Substitutions in a minibinder against Aphanomyces Aste57867_10850

The target is the Aphanomyces protein Aste57867_10850: MFAKQYNNTAATFVFGWNNFLCPSSWLQQTITMRPNLLLHPTQRSLLDAIDTSIVTVLSQARSLGSVVVVYDDSMSQLEQLCTYYFPQCTRLFCAASDIAFVPHTPHGLNAIHQTKAMVFGASSLRQNCICVAPDAVRRGKFVSTPTAWPSMAQVLHHLSVLGQGLLSHVAQYHAALDICL

The starting design is a 68-residue minibinder: MEKITFRRVKKKPDGKELIQEIIEKDGIIYVKITLKDGENTFTYRVRVKDEEPARDFLQFSLDYWKRQ

Predicted starting complex, target first:
């Protein structure tokens, strides 16, 4: 009964890396990218919590459907960033994780919008997804944050909200959603 | 200014709370969901076109929360 009411065909979760999963603009401006650079203990603690939260959120999504992560820069830059600041996230690059990483380009986004995708990201990702697949807007599910350049604390907070079962909630809802964290 | 046009609070025996609100701000209607778990508070907003979708999401979110 409930399964029929909430059952959709296989779902795809699309997550923006930059300024949604990761406080990338904040890191770029505030922290010099250097191998083994020691951060203030408070900053390291927040990064460790974010690292854990990213893995938790993506693991929850993978248990519910297909997962795609959209990145702005290069894959090698993403891998290097994770090696130094988010070591738990390095597991996500293994084939066994079954998580696709795609560039934030029209080609990458177009492939995503040919499926029933749920988009979790900064507002720019939502807008670019609309540009390449306008029809998806009427049936799409979008989750974003109000802050374009979130701090570490802000990222941790919205990842914590996602970890409270929101992914399953969004996937099961029968209509389009426009959520702001 | 925000105007709250609906508010409902539900509590579980373990102390977890769900707060549901309909808010109007600058002609836009939102459903605001607040989840409390001990000292932790988690909040998000759903933008909706009018009151019928708002009530629909309120009921869906309540039913979902009860199953947790």
């Amino acid at each position: 009964m409930f399964a029929k009411q909430y059952n959709n065909t296989a779902a795809t979760f699309v997550f923006g890396w930059n300024n949604f999963l990761c406080p990338s603009s904040w890191l770029q401006q505030t922290i010099t990218m250097r191998p083994n650079l020691l951060l203030h203990p408070t900053q390291r603690s927040l990064l460790d919590a974010i690292d854990t939260s990213i893995v938790t959120v993506l693991s929850q999504a993978r248990s519910l459907g297909s997962v795609v992560v959209v990145y702005d820069d290069s894959m090698s830059q993403l891998e290097q960033l994770c090696t130094y600041y988010f070591p738990q996230c390095t597991r996500l690059f293994c084939a066994a994780s079954d998580i696709a990483f795609v560039p934030h380009t029209p080609h990458g986004l177009n492939a995503i919008h040919q499926t029933k995708a749920m988009v979790f990201g900064a507002s720019s990702l939502r807008q670019n997804c609309i540009c390449v697949a306008p029809d998806a807007v009427r049936r799409g599910k979008f989750v974003s944050t109000p802050t374009a350049w979130p701090s570490m604390a802000q990222v941790l907070h919205h990842l914590s909200v996602l970890g409270q079962g929101l992914l399953s909630h969004v996937a099961q809802y029968h209509a389009a959603l426009d959520i702001c964290l | 200014m925000e105007k709250i046009t609906f508010r409902r609070v539900k509590k579980k025996p373990d102390g977890k709370e769900l707060i549901q609100e309909i808010i109007e701000k600058d002609g836009i209607i939102y459903v605001k969901i607040t989840l409390k778990d001990g000292e932790n508070t988690f909040t998000y907003r759903v933008r909706v076109k009018d009151e019928e979708p708002a009530r629909d999401f309120l009921q869906f979110s309540l039913d979902y929360w009860k199953r947790q």

Nothing here has been measured, and every structure and outcome comes from computational prediction.

With D56A/F60G, the complex is predicted to form far less readily than with the starting design, our initial parent sequence. Both positions lie on the binder's helix, where Asp56 hydrogen-bonds to target Tyr173 and His174, and Phe60 rests against target His169, Gln172 and Tyr173. The variant removes the carboxylate and the ring, and has no reliable placement on the target. Either loss could be responsible, and glycine may also loosen the helix.

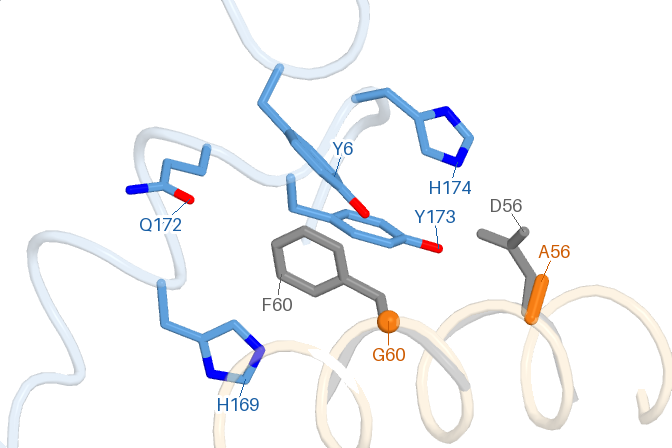
D56A/F60G overlaid on the parent's pose near target His169, Gln172, Tyr173 and His174, with old side chains gray, new ones orange and target residues blue. In every panel, a dashed line is a polar contact in that particular model; only those that persist from model to model count as bonds in the text.

Following L35D/R47H/F60N, predicted binding is greatly reduced. In the parent sequence, Leu35 only grazes target Gln164, while Arg47, on the binder's fourth strand, pairs backbone to backbone with target Asp178 and lies against it. Histidine could in principle keep that pairing, but asparagine cannot reproduce the broad face of binder Phe60. The modelled complex is too uncertain to show which substitution does the damage.

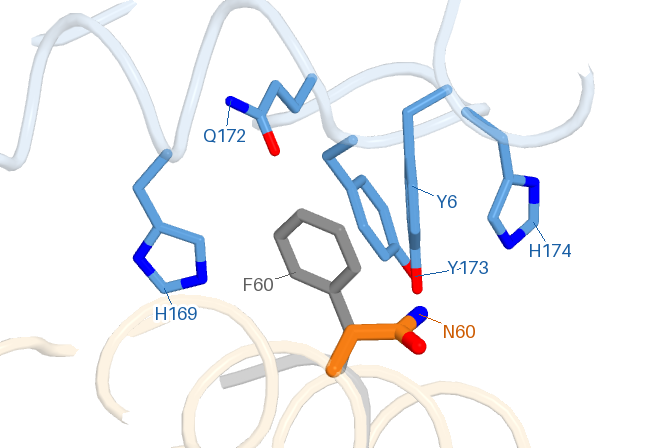
F60N overlaid on the parent's pose beside target His169, Gln172, Tyr173 and His174.

The Y44L/R47Y/F60L variant shows much weaker predicted binding. Binder Tyr44 normally reaches from the fourth strand into a hydrophobic patch of target Val161, Leu166, Ile179 and Leu181, and hydrogen-bonds to target His169. Leucine keeps positions 44 and 60 nonpolar, yet no convincing arrangement emerges. This suggests that ring shape or reach matters beyond hydrophobicity, although R47Y may contribute.

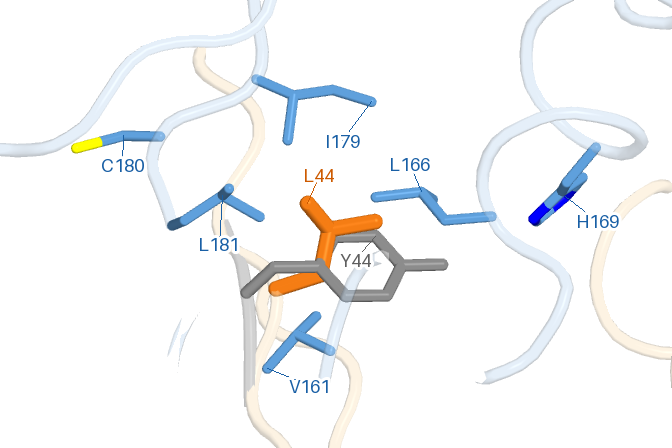
Y44L overlaid on the parent's pose among target Val161, Leu166, His169, Ile179 and Leu181.

With S61Y/R67Y, the complex is expected to form less readily. On the parent's helix, Ser61 just brushes target His169 and Arg67 hydrogen-bonds to target Gln172. A tyrosine at 61 might crowd the interface, and one at 67 might forfeit the hydrogen bond, but the variant's position is too poorly defined to confirm either idea.

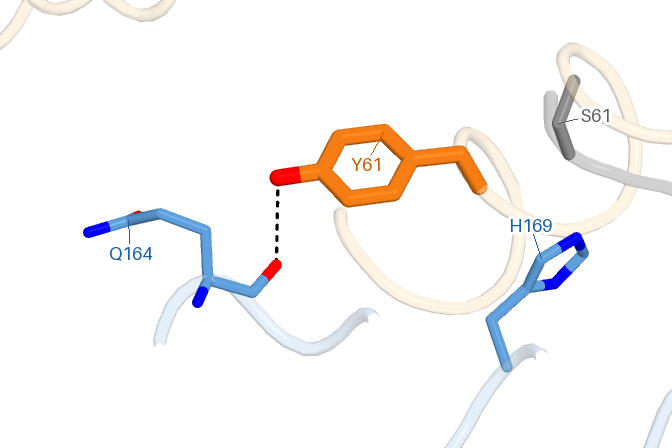
S61Y with target Gln164 and His169.

Following F42Y/F60H, predicted binding is greatly enhanced. On the binder's fourth strand, Tyr42 covers target Ser160, Val161 and Gln164 just as phenylalanine did, bringing a hydroxyl to a partly polar surface. Binder His60 keeps a ring against target Gln172 and Tyr173 and now hydrogen-bonds to target His169, while binder Tyr64 loses its hydrogen bond to target Ser168. Rings with some polarity plausibly suit these surroundings, though the two contributions cannot be separated. This variant becomes the parent sequence.

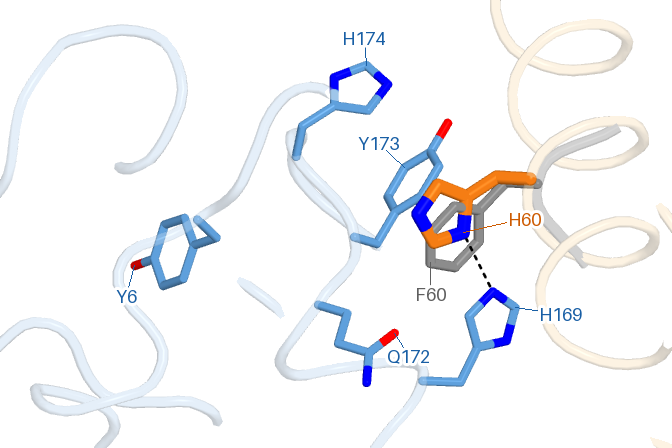
F60H with target His169, Gln172, Tyr173 and His174.

The Y42T/R45F/D63L variant shows reduced predicted binding. Binder Thr42 still reaches target Val161 but no longer covers Ser160 or Gln164. Binder Phe45 retains the backbone hydrogen bond that arginine made with target Cys180, and position 63 has no persistent contact before or after. The smaller footprint at 42 is the most visible explanation, though it is not tested alone.

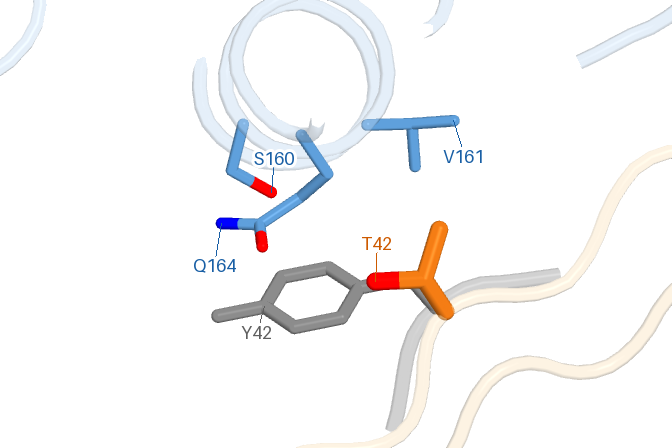
Y42T with target Ser160, Val161 and Gln164.

With T43P/F57W/Y64M, the complex is predicted to form more readily. On the binder's helix, Trp57 keeps phenylalanine's contacts with target His169, Tyr173 and Leu177 and extends to Ile179, although a backbone hydrogen bond to target Tyr173 disappears. Binder Met64 stays against target Ser168, His169 and Gln172 but gives up tyrosine's contact and hydrogen bond with target Gly165. Binder Pro43 only skims target His157 and Val161.

The neighbors adjust as well. Binder Asp56 now leans on target Tyr173, binder His60 shifts its hydrogen bond to the backbone of target His169, and binder Gln68 gains one to the backbone of target Gln164. The larger indole may fill the space between the target's helix and strand better, but the gain belongs to the three substitutions together. All are carried into the new parent sequence.

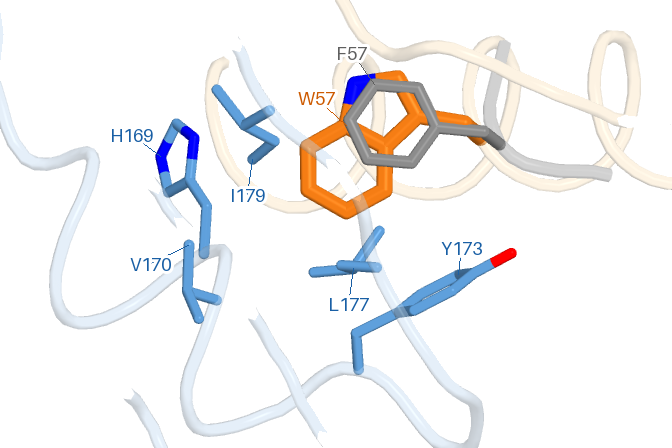
F57W with target His169, Val170, Tyr173, Leu177 and Ile179.

Following Y42R/V46L/Q68F, predicted binding falls sharply, and the binder has no well-defined position. Arginine puts a flexible, charged side chain where binder Tyr42 covered target Val161, and leucine enlarges binder Val46, which sits on target Ile179. At the binder's C-terminus, phenylalanine lacks the amide of Gln68, a residue that hydrogen-bonds to target Gln164 and His169. Any of these changes could contribute.

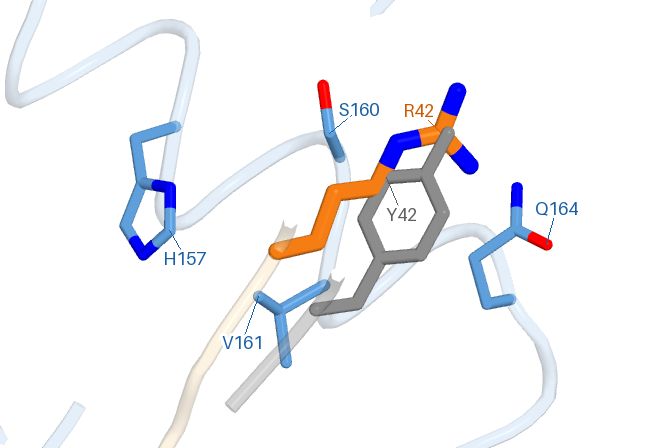
Y42R with target His157, Ser160, Val161 and Gln164.

The V46L/E52D variant shows essentially unchanged predicted binding. Binder Leu46 touches target Leu177 and Asp178 as well as Ile179, while position 52 makes no lasting contact with either acidic side chain. The wider contact brings no evident benefit, so the parent sequence stays. Since leucine is tolerated here, the preceding loss more likely comes from Y42R, Q68F or both.

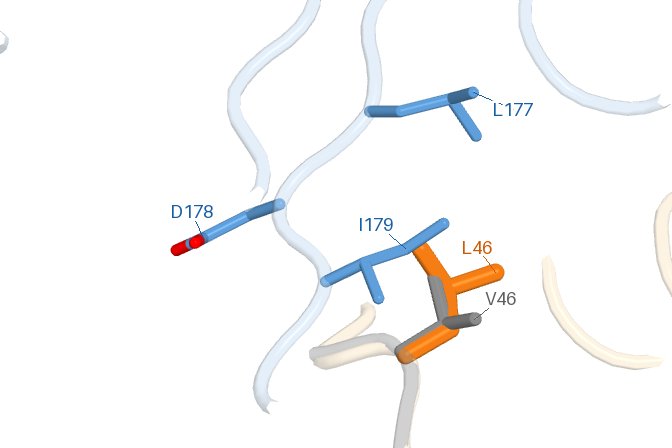
V46L with target Leu177, Asp178 and Ile179.

With Y42Q/V46K/Q68T, the complex is expected to form far less readily. The binder loses its ring at 42, gains a charge at 46 where valine met target Ile179, and has a shorter side chain at 68 that may not reach glutamine's hydrogen-bond partners. These are inferences from the parent, because the variant yields no dependable structure of the complex.

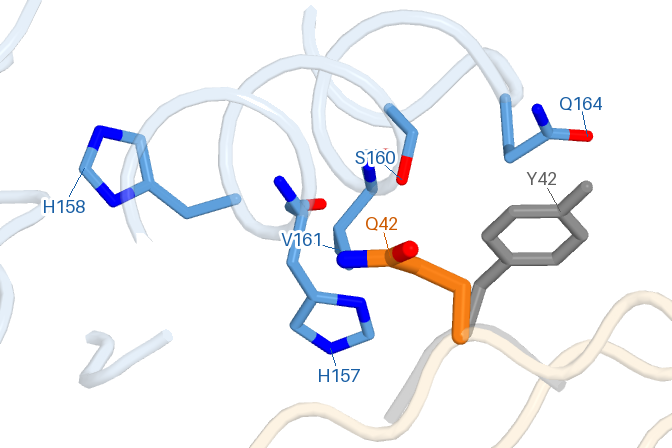
Y42Q overlaid on the parent's pose near target His157, Ser160, Val161 and Gln164.

Following V46L/R55F, predicted binding is about the same. Binder Leu46 again spreads across target Leu177, Asp178 and Ile179, and helix position 55 makes no sustained contact as either arginine or phenylalanine. Valine appears to be enough at 46, and neither substitution is kept.

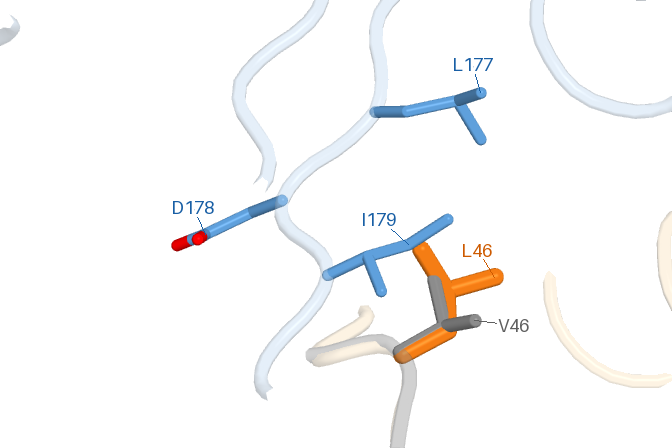
V46L beside target Leu177, Asp178 and Ile179.

The R45S/H60N variant shows greatly reduced predicted binding. Binder Ser45 preserves the backbone pairing with target Cys180. Binder Asn60 touches target His169 and Tyr173, but lacks histidine's hydrogen bond to the His169 backbone and its contact with target Gln172. That points toward position 60, consistent with the earlier variants lacking a ring there, although a cost from replacing binder Arg45 cannot be excluded.

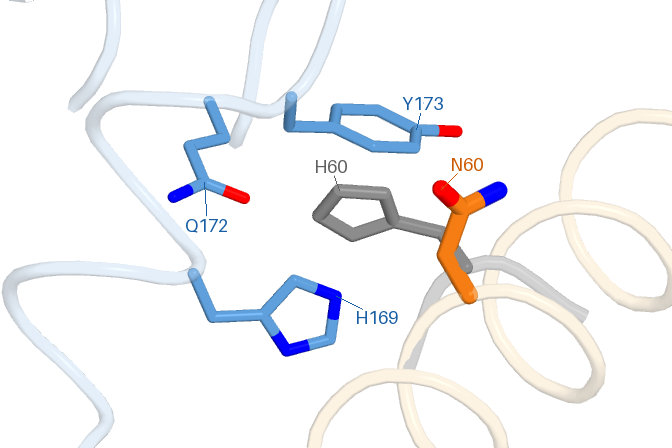
H60N with target His169, Gln172 and Tyr173.

With W57Y/R67I, the complex is predicted to form about as readily. Binder Tyr57 holds on to target Tyr173 and Leu177 but not His169 or Ile179, and binder Tyr44 loses touch with target Leu181. Binder Arg67 by now only grazes target Gln172, so isoleucine has little to give up. The thinner contacts do not explain the even result, which cautions against crediting tryptophan alone for the earlier gain. The parent sequence is retained.

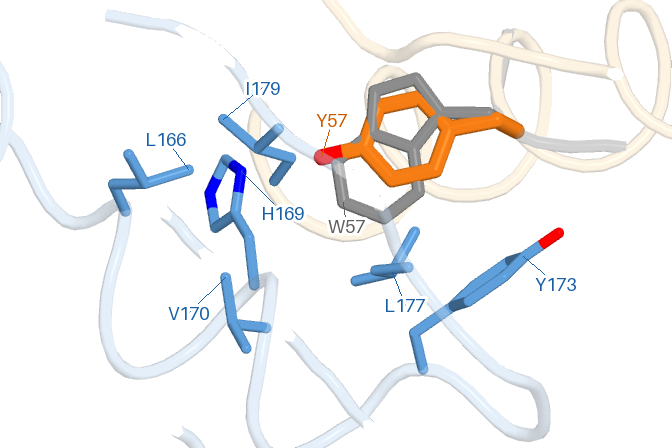
W57Y with target His169, Tyr173, Leu177 and Ile179.

Following Y42H/Y44F/W65V, predicted binding is much reduced, with no trustworthy placement of the binder. Histidine offers a smaller, more polar ring to target Val161, and phenylalanine removes the hydroxyl from binder Tyr44 in the hydrophobic patch. Binder Trp65 scarcely meets target His169, so any cost of shrinking it may lie in the binder's own fold.

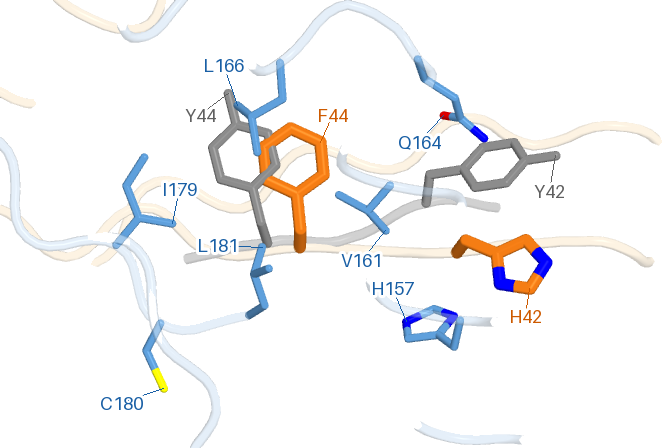
Y42H/Y44F with target Val161, Gln164, Leu166, Ile179 and Leu181.

The Y44F/P53W/Q68T variant shows far weaker predicted binding, and its placement is uncertain too. Tryptophan adds bulk where binder Pro53 lightly touched target Tyr173, and threonine may break the hydrogen bonds of binder Gln68. Y44F and Q68T have each appeared in another large loss, but never alone. Binder Tyr44 no longer hydrogen-bonds to the target in this parent, so its contacts give no clear reason to need the hydroxyl.

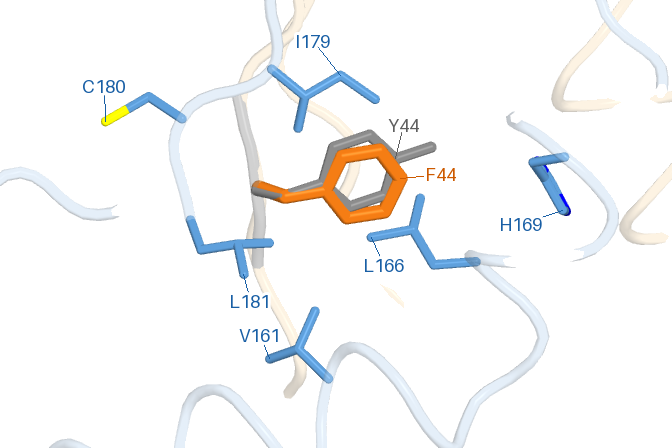
Y44F with target Val161, Leu166, His169, Ile179 and Leu181.

With Y42E/D56A/Q68E, the complex is expected to form far less readily. Glutamate replaces the ring over target Val161 with a charge, alanine removes the carboxylate that engaged target Tyr173 and His174, and the side chain of binder Glu68 cannot donate a hydrogen bond as glutamine can. No clear binding mode emerges, plausibly because both ends of the interface are disturbed at once.

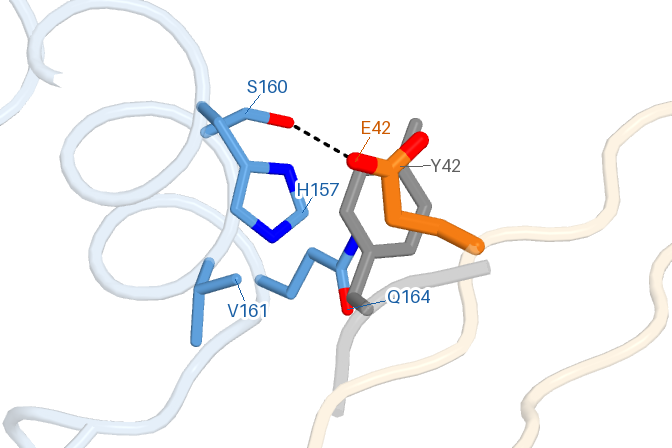
Y42E with target His157, Ser160, Val161 and Gln164.

The best design overall carries F42Y/T43P/F57W/F60H/Y64M. It is predicted to bind far better than the starting design, and its interface is modelled with confidence.

Its sequence is: MEKITFRRVKKKPDGKELIQEIIEKDGIIYVKITLKDGENTYPYRVRVKDEEPARDWLQHSLDMWKRQ

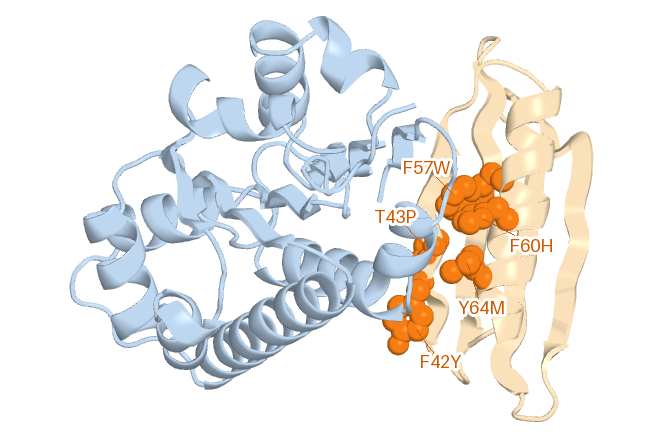
The whole final complex, with the target pale blue, the binder pale orange and the side chains that differ from the start as orange spheres.

The predictions favor a binder that pairs a strand with the target's C-terminal strand and lays a helix across the surface around target His169 and Tyr173. Binder positions 45 and 47 supply the backbone pairing to target Cys180 and Asp178. Around them, the preferred side chains are tyrosine at 42 over target Ser160, Val161 and Gln164, tyrosine at 44 in the hydrophobic patch, and valine or leucine at 46 against target Ile179.

Along the binder's helix, the predictions favor aspartate at 56 for hydrogen bonding, an aromatic residue such as tryptophan or tyrosine at 57, and a ring at 60, where histidine can both pack and hydrogen-bond. Methionine fits at 64, and glutamine at 68 ties the terminus to target Gln164 and His169. Binder positions 52 and 55 tolerate the substitutions tried, as does 67 with isoleucine. The predictions disfavor variants that remove the rings at 42, 44 or 60, put a charge at 42 or 46, or replace binder Tyr44, Asp56 or Gln68. Because every variant combines substitutions, these preferences are firmest where the same pattern recurs, as at 42, 60 and 68.